Binder mutations against a thioesterase domain-containing protein

The target is a thioesterase domain-containing protein from Hyphomicrobiales.

Target sequence: MVTLKKYEMTKAYQIIDEENFLTFCKDTIPSLKDFKLKINVFNESGVEIEYFPKEHHIGKSDKAWTHALFAIADLVSYACVLTRHPTAIPSVTTNMNANFFNTTHVCNVRANAKIQEHNEDFAHLTVDLVTFQGTPIAKITCNYLVVLP

Starting minibinder sequence: SKEERAERLFEESEKNKKRGEEIWARLTELVDEDNISNQEIGRIFMEWVYYSKRSIYFLMRGVITLNQ

The two are predicted to dock like this:
């Protein structure tokens, strides 16, 4: 039986946009519920999202947060696809490749995603991760298979 | 009925959501330990991605089904 809560979520998520994106992601991927995120840009030119790690993680080594950086890259890449196709259902079939420019400790991150190429079934994206001071952390490439309704 | 089909899709979404939570919890514990290889971290991370996307996939298929 479809619960009242699920039915109301279904109405809310017919279109995924800047206003509901973070809530949608946290509802569907509860692992992200404790991620502190702020959207700065959400349009067809690209997506910029800031990530604020928990205070007790600040200063830890790169290994302690690399999976979080990849999760952020995946999230901003999906947002970028949604700016073109607000009903897109992502299906990741591929790899995520990272080129790390600097060894940094856990810190606040600004992530910028842009679509390099796409069609109805595929999106190739790049994500630039930098510190709030502008120091490059990584460039991550993402390849998605995308399902349009 | 479309409500019954959507219900099954939402149930499948919940299964994948819970599996993703379990994997992320395991991953978070392992990355705090210096003894795990980057290769194993990457493998477990991609497993988390798989279930996370399935959670979205089945939820959105349920949404589409109810709005037909």
């Amino acid at each position: 039986m479809v619960t009242l809560k699920k039915y109301e979520m279904t109405k809310a998520y017919q279109i995924i946009d800047e206003e509901n994106f973070l809530t949608f992601c946290k509802d569907t991927i509860p692992s992200l519920k404790d991620f502190k995120l702020k959207i700065n840009v959400f349009n067809e030119s690209g997506v910029e999202i800031e990530y604020f790690p928990k205070e007790h993680h600040i200063g830890k080594s790169d290994k302690a947060w690399t999976h979080a950086l990849f999760a952020i890259a995946d999230l901003v890449s999906y947002a970028c696809v949604l700016t073109r196709h607000p009903t897109a259902i992502p299906s990741v079939t591929t790899n995520m490749n990272a080129n790390f420019f600097n060894t940094t400790h856990v810190c606040n991150v600004r992530a910028n995603a842009k679509i390099q190429e796409h069609n109805e079934d595929f999106a190739h994206l790049t994500v630039d991760l930098v510190t709030f001071q502008g120091t490059p952390i990584a460039k991550i490439t993402c390849n998605y298979l995308v399902v349009l309704p | 009925s479309k409500e019954e089909r959507a219900e099954r899709l939402f149930e499948e979404s919940e299964k994948n959501k819970k599996r993703g939570e379990e994997i992320w919890a395991r991953l978070t514990e392992l990355v705090d330990e210096d003894n795990i290889s980057n290769q194993e971290i990457g493998r477990i991370f991609m497993e988390w991605v798989y279930y996370s996307k399935r959670s979205i996939y089945f939820l959105m298929r349920g949404v589409i089904t109810l709005n037909q």

All structures and binding effects here are computed, not measured.

Problem 1. Is the W48L mutant a weaker or stronger partner for the target? Solution. Much weaker, the prediction says. Binder Trp48 lies against target Ile29, Ser31, Leu32 and Ala71 and hydrogen-bonds to Ser31. With leucine, no reliable complex emerges, suggesting that this patch needs a broad aromatic ring. The starting design remains the incumbent, the best so far.

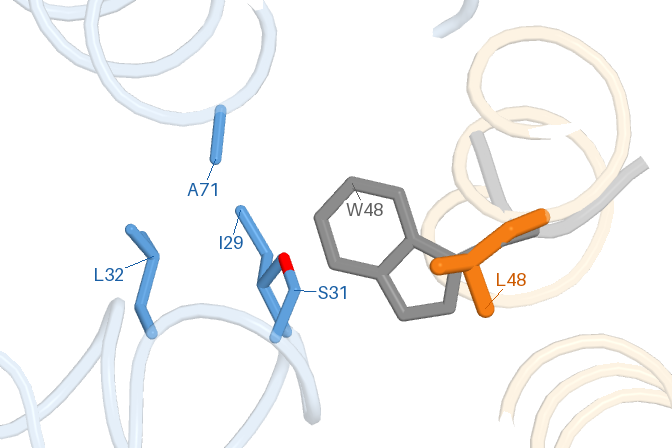
W48L with target Ile29, Ser31, Leu32 and Ala71, showing the old side chain in gray, the new in orange and target residues in blue. Here and below, any dashes link polar atoms that lie close in one sampled model; the text counts only contacts that most of the models share.

Problem 2. Is the K17I/N67E mutant an improvement over the incumbent? Solution. No, it is predicted to be on par. Binder Ile17 keeps target Pro30 and removes a positive charge near Lys6, but loses Thr28 and a hydrogen bond to the Asp27 backbone. Binder Glu67 hydrogen-bonds to target Tyr7 as well as Gln14. Gains and losses may cancel, and neither mutation is kept.

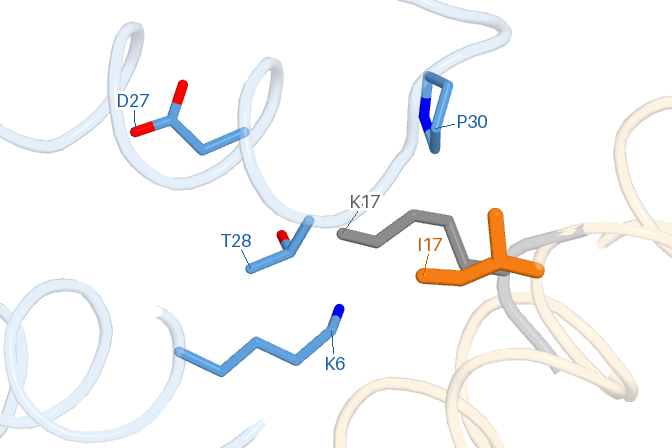
K17I with target Lys6, Asp27, Thr28 and Pro30.

Problem 3. Should I expect W48S/S55L/V63R to leave binding intact, or change it? Solution. Expect a large change for the worse. In the incumbent, binder Ser55 hydrogen-bonds to the target's Thr28 backbone, and binder Val63 touches target Thr10 and Gln14. The mutant cannot be placed reliably. Losing the ring at binder position 48 is a plausible cause, though the other mutations may contribute.

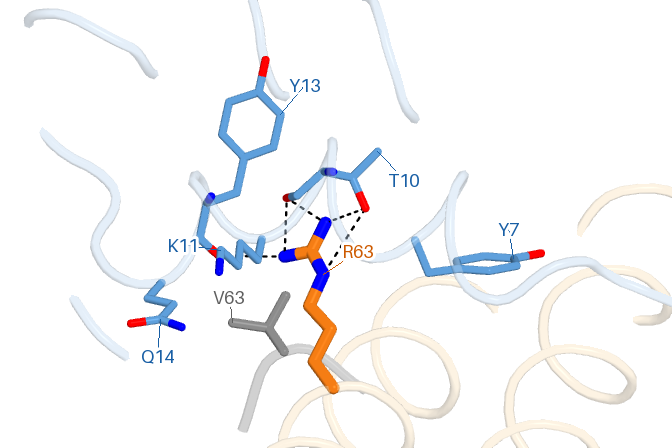
V63R with target Tyr7, Thr10, Lys11, Tyr13 and Gln14.

Problem 4. Would F45Y/Y57D be a step backward? Solution. Yes, predicted binding worsens sharply. Binder Phe45 nestles among target Phe70, Ala71 and Met96, while binder Tyr57 meets target Ile89. The mutant's placement is uncertain, but a hydroxyl or a carboxylate could be costly against these nonpolar surfaces.

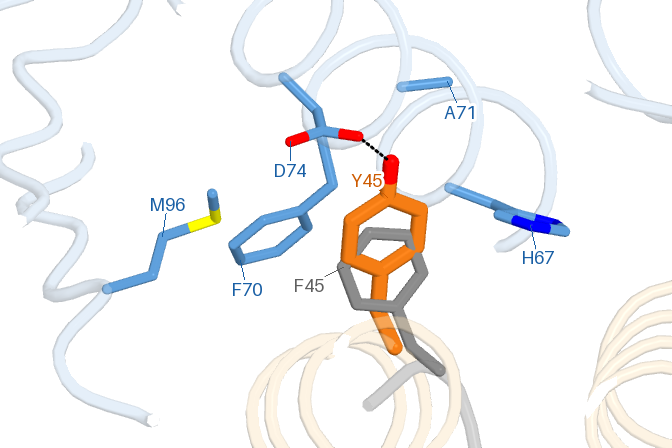
F45Y with target His67, Phe70, Ala71, Asp74 and Met96.

Problem 5. Should I expect I56H to boost binding? Solution. No, expect a steep decline. Binder Ile56 fills a largely hydrophobic site formed by target Phe24, Thr28, Ile29, Tyr78 and Pro90. Histidine yields no convincing complex, probably because its flat, polar ring suits that site poorly.

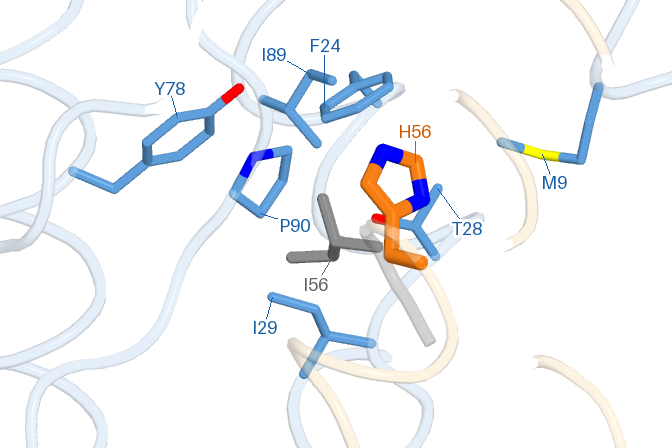
I56H with target Met9, Phe24, Thr28, Ile29, Tyr78, Ile89 and Pro90.

Problem 6. Consider S52A. Does it raise, lower or preserve binding? Solution. It raises predicted binding and is carried forward. Binder Ser52 rests against target Ile29, which alanine only grazes. Elsewhere, binder Asn38 gains target Thr66 and Phe100, while some first-helix contacts lapse. Removing a hydroxyl beside a nonpolar residue may help, but the local contacts do not explain the gain.

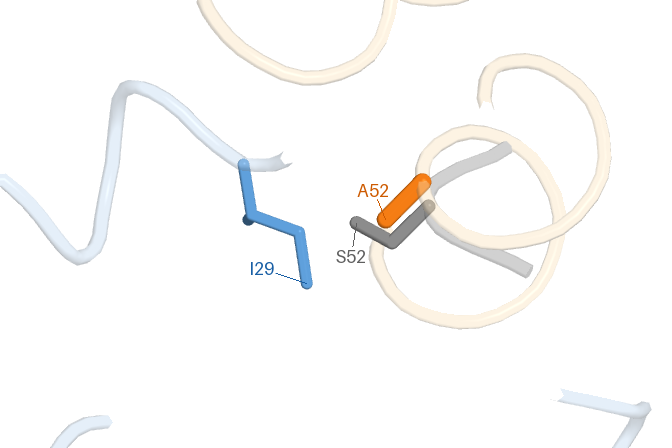
S52A with target Ile29.

Problem 7. Is the V31G/N67D mutant a weaker or stronger partner? Solution. Stronger, by prediction, and it becomes the incumbent. Binder Val31 touches target Trp65 and His67, whereas glycine merely brushes Lys63. Binder Asn67 by now hydrogen-bonds to target Tyr7; aspartate keeps that bond and adds a salt bridge to target Lys11. The charge pairing is a plausible benefit, but neither mutation is tested alone.

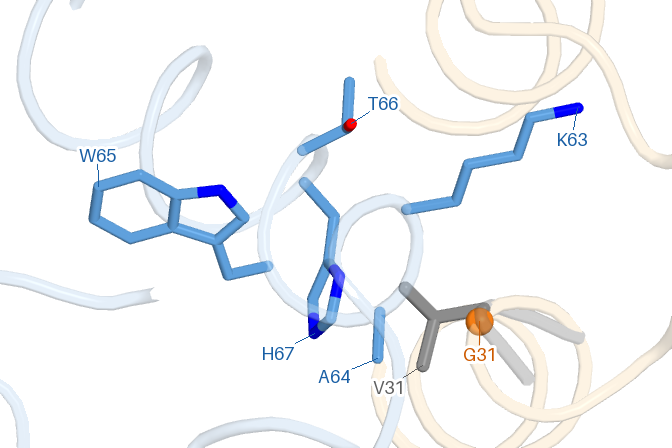
V31G with target Lys63, Ala64, Trp65, Thr66 and His67.

Problem 8. Is W24V/A52F an improvement over the incumbent? Solution. No, it is modelled as a long step backward. Binder Trp24 spans target Ser31, Phe35, His67 and Ala71, of which valine reaches only Ser31. Binder Phe52 meets target Ile29 and Pro30, but its bulk may crowd the interface. Either mutation could be responsible.

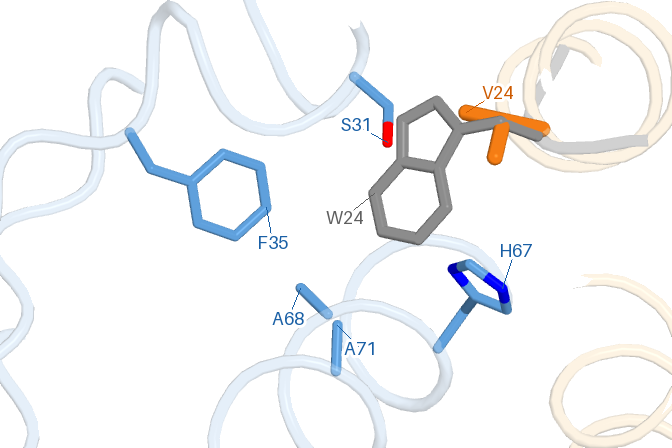
W24V with target Ser31, Phe35, His67, Ala68 and Ala71.

Problem 9. Should I expect E14L/L27G to leave binding intact, or change it? Solution. Expect it to become far worse. Binder Glu14 gives up its salt bridge to target Lys6, and replacing binder Leu27 nearly removes its contact with target His67. Glycine may also loosen the first helix, but these effects cannot be separated.

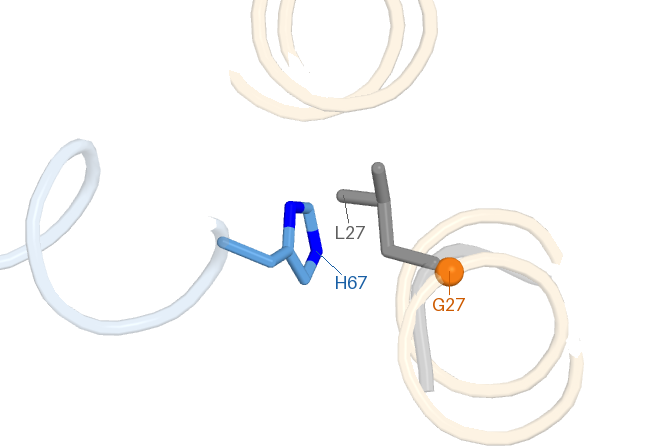
L27G with target His67.

Problem 10. Would N35T/I56P be a step backward? Solution. Yes, computed binding worsens. Binder loop position 35 has no lasting target contact before or after. Proline at binder position 56 loses isoleucine's hold on target Phe24, Thr28, Ile29 and Ile89, and the binder shifts. Lost packing and a distorted second helix are plausible causes.

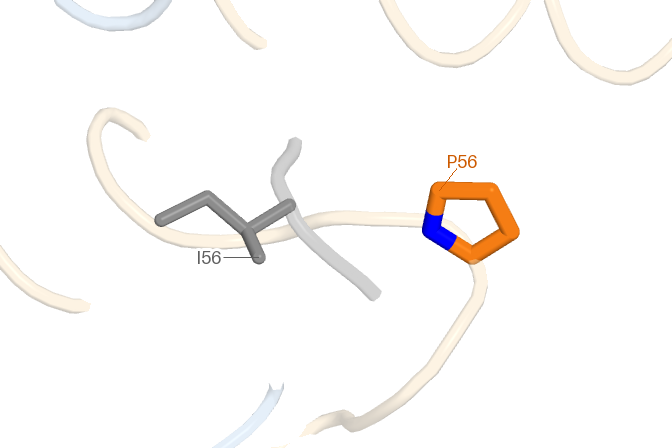
I56P, with the old binder laid onto the new pose and no target residue near enough to draw.

Problem 11. Should I expect G42L/M46A to boost binding? Solution. No, expect little change. Binder Leu42 reaches target Phe70 and Met96, where glycine only skims Phe70, but binder Ala46 loses methionine's contact with target Thr93. The two may offset each other, and the incumbent stays.

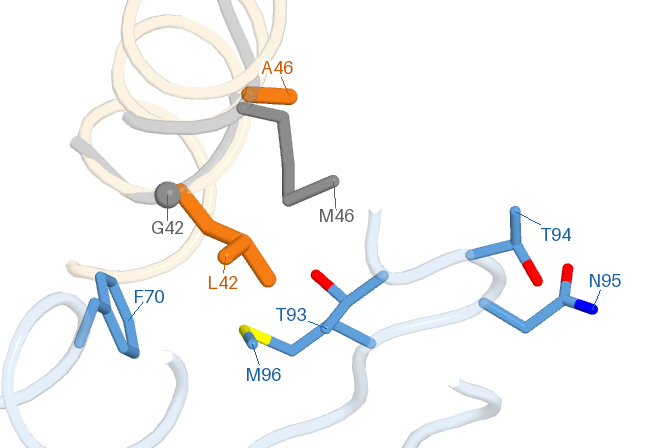
G42L and M46A with target Phe70, Thr93, Thr94, Asn95 and Met96.

Problem 12. Consider I41M/L59F/I64L. Does it raise, lower or preserve binding? Solution. It lowers predicted binding. Binder residue 41 trades target Thr66, His67 and Phe70 for Lys63. Binder residue 59 moves from target Lys6 and Thr10 to Met9, Tyr13, Phe24 and Thr28, while binder residue 64 keeps target Pro149. The binder shifts and its Trp24 loses target His67 and Ala71, so the new packing may compromise the overall fit.

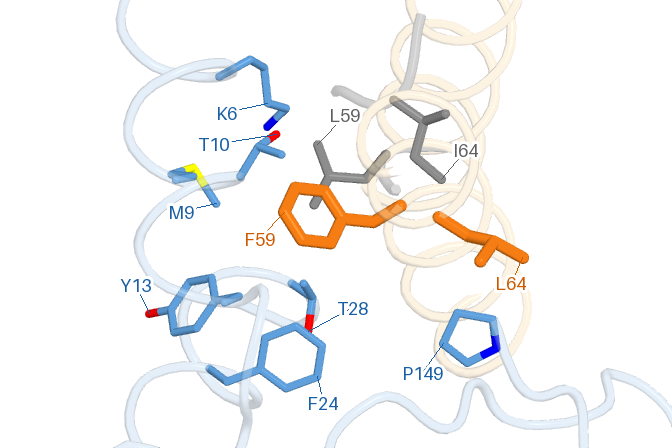
L59F and I64L with target Lys6, Met9, Thr10, Tyr13, Phe24, Thr28 and Pro149.

Problem 13. Is the K17G/S37E mutant a weaker or stronger partner? Solution. Far weaker, as modelled. Binder residue 17 loses target Pro30, the binder moves, and its Glu14 no longer pairs with target Lys6. Binder loop residue 37 has no persistent contact in either form. Glycine may cost both packing and helix stability, though S37E cannot be excluded.

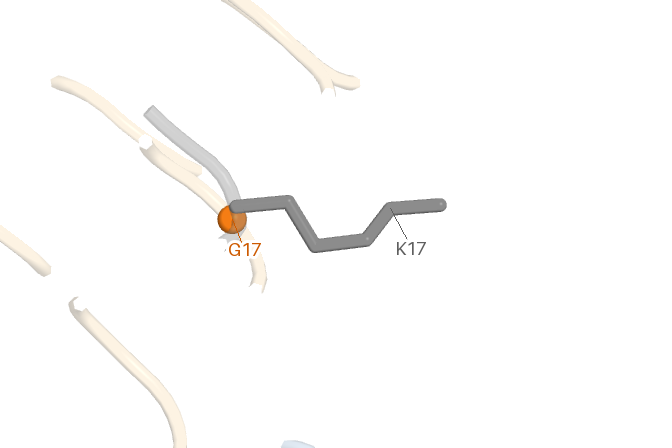
K17G, with the old binder laid onto the new pose and no target residue near enough to draw.

Problem 14. Is K17Y/V49A an improvement over the incumbent? Solution. No, predicted binding is about level, and neither mutation is kept. Binder Tyr17 preserves the contact with target Pro30, while binder Ala49 gives up only glancing contacts with target Asp74 and Thr93. That may be why the pair is tolerated.

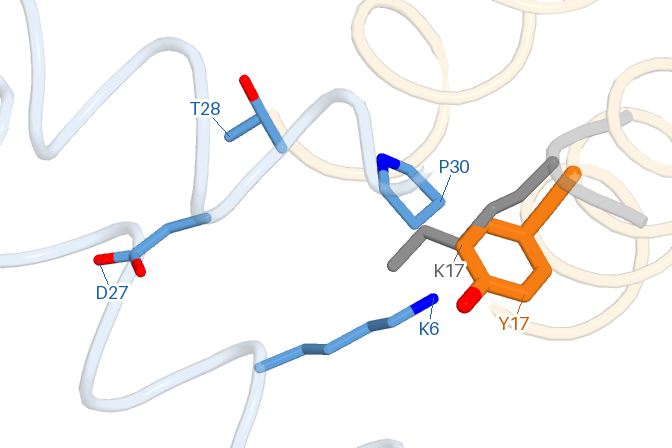
K17Y with target Lys6, Asp27, Thr28 and Pro30.

Problem 15. Should I expect M60F to leave binding intact, or change it? Solution. Expect it to stay intact, with the incumbent unchanged. Binder Met60 touches target Ile89 and Pro149; phenylalanine reaches Thr10, Tyr13, Phe24 and Ile89. Losses elsewhere, including the hydrogen bond from binder Lys53 to target Tyr144, may offset this wider reach.

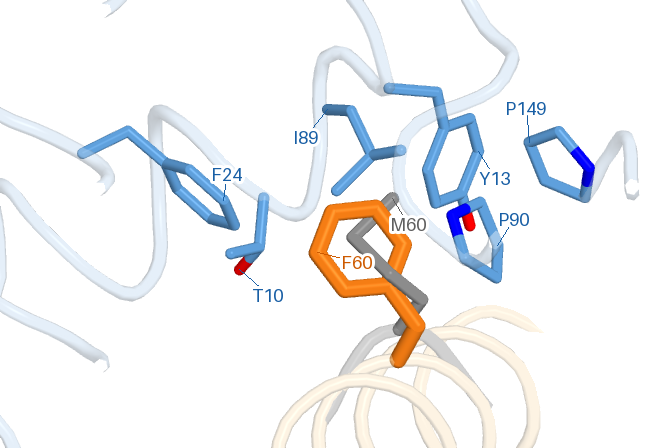
M60F with target Thr10, Tyr13, Phe24, Ile89, Pro90 and Pro149.

Problem 16. Would N35G/I41V be a step backward? Solution. Yes, modelled binding falls. Binder Val41 touches target Thr66, His67 and Phe70 just as isoleucine does, and binder residue 35 still has no stable partner. The contacts do not explain the decline.

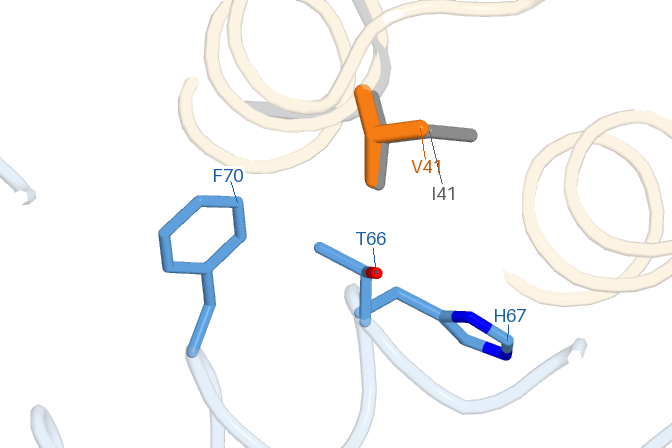
I41V with target Thr66, His67 and Phe70.

Problem 17. Should I expect W24S/L27Q to boost binding? Solution. No, expect a large drop. Binder Trp24 and Leu27 both lean on target His67, with the tryptophan also covering Ser31, Phe35 and Ala71. The mutant gives no dependable complex, probably because the polar replacements strip away this hydrophobic surface.

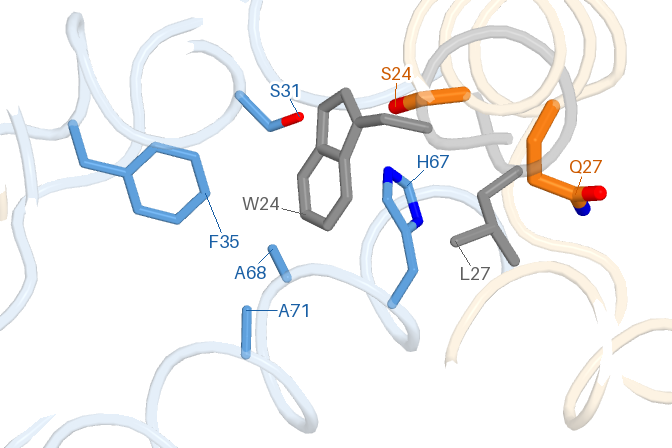
W24S and L27Q laid onto the earlier design's pose, with target Ser31, Phe35, His67, Ala68 and Ala71.

Problem 18. Consider K17Q/W48F/M60F. Does it raise, lower or preserve binding? Solution. It raises predicted binding, and all three mutations are kept. Binder Gln17 retains target Pro30, removes the like charge near Lys6 and hydrogen-bonds to the Thr28 backbone. Binder Phe48 keeps a ring against target Ile29 and Ser31, though it loses Leu32 and the Ser31 hydrogen bond. Binder Phe60 adds target Thr10, Tyr13 and Phe24 to methionine's contacts. Since M60F alone is neutral, the gain presumably involves the other mutations or the combination.

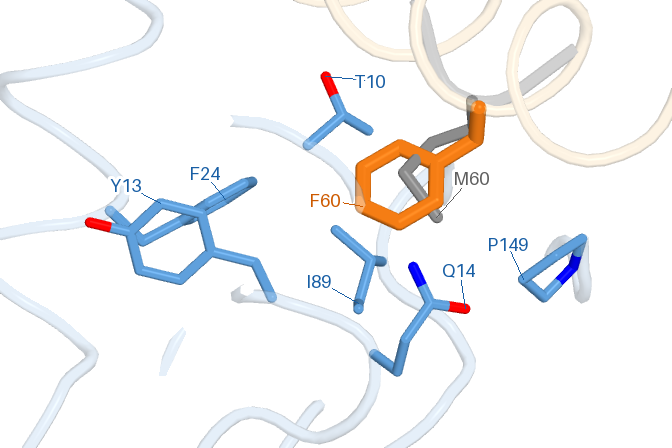
M60F with target Thr10, Tyr13, Gln14, Phe24, Ile89 and Pro149.

The best design carries K17Q, V31G, W48F, S52A, M60F and N67D, and is predicted to bind far better than the starting design.

Final sequence: SKEERAERLFEESEKNQKRGEEIWARLTELGDEDNISNQEIGRIFMEFVYYAKRSIYFLFRGVITLDQ

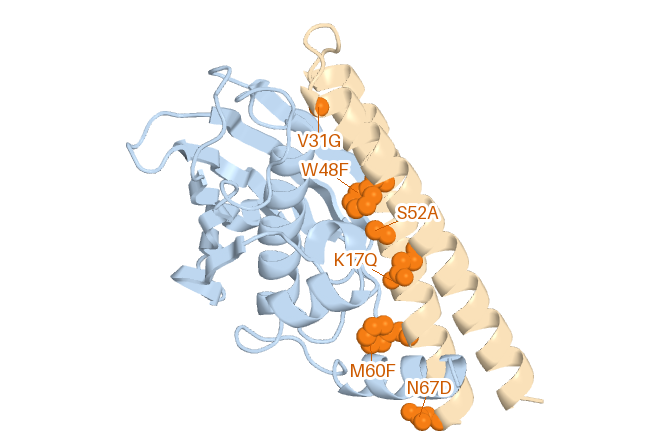
The final complex, with the target pale blue, the binder pale orange and side chains that differ from the start as orange spheres.

Against this target, the predictions favor a hydrophobic core on the binder: an aromatic ring at position 48 against target Ile29 and Ser31, isoleucine at 56 against target Phe24, Ile29 and Ile89, and a small alanine at 52. Evidence from combined mutations also supports keeping binder Trp24 and Leu27 against target His67, binder Ile41 against target Thr66 and His67, and binder Phe45 against target Phe70 and Met96.

Around that core, they favor a side chain at binder position 17 that reaches target Pro30, as glutamine does, and aspartate at 67 facing target Lys11, tested only alongside glycine at 31. Binder position 60 accepts methionine or phenylalanine. The predictions argue against losing the ring at binder position 48 or placing histidine or proline at 56 and, less conclusively, against shrinking 24, adding a hydroxyl at 45, adding bulk at 52 or putting glycine at 17 or 27.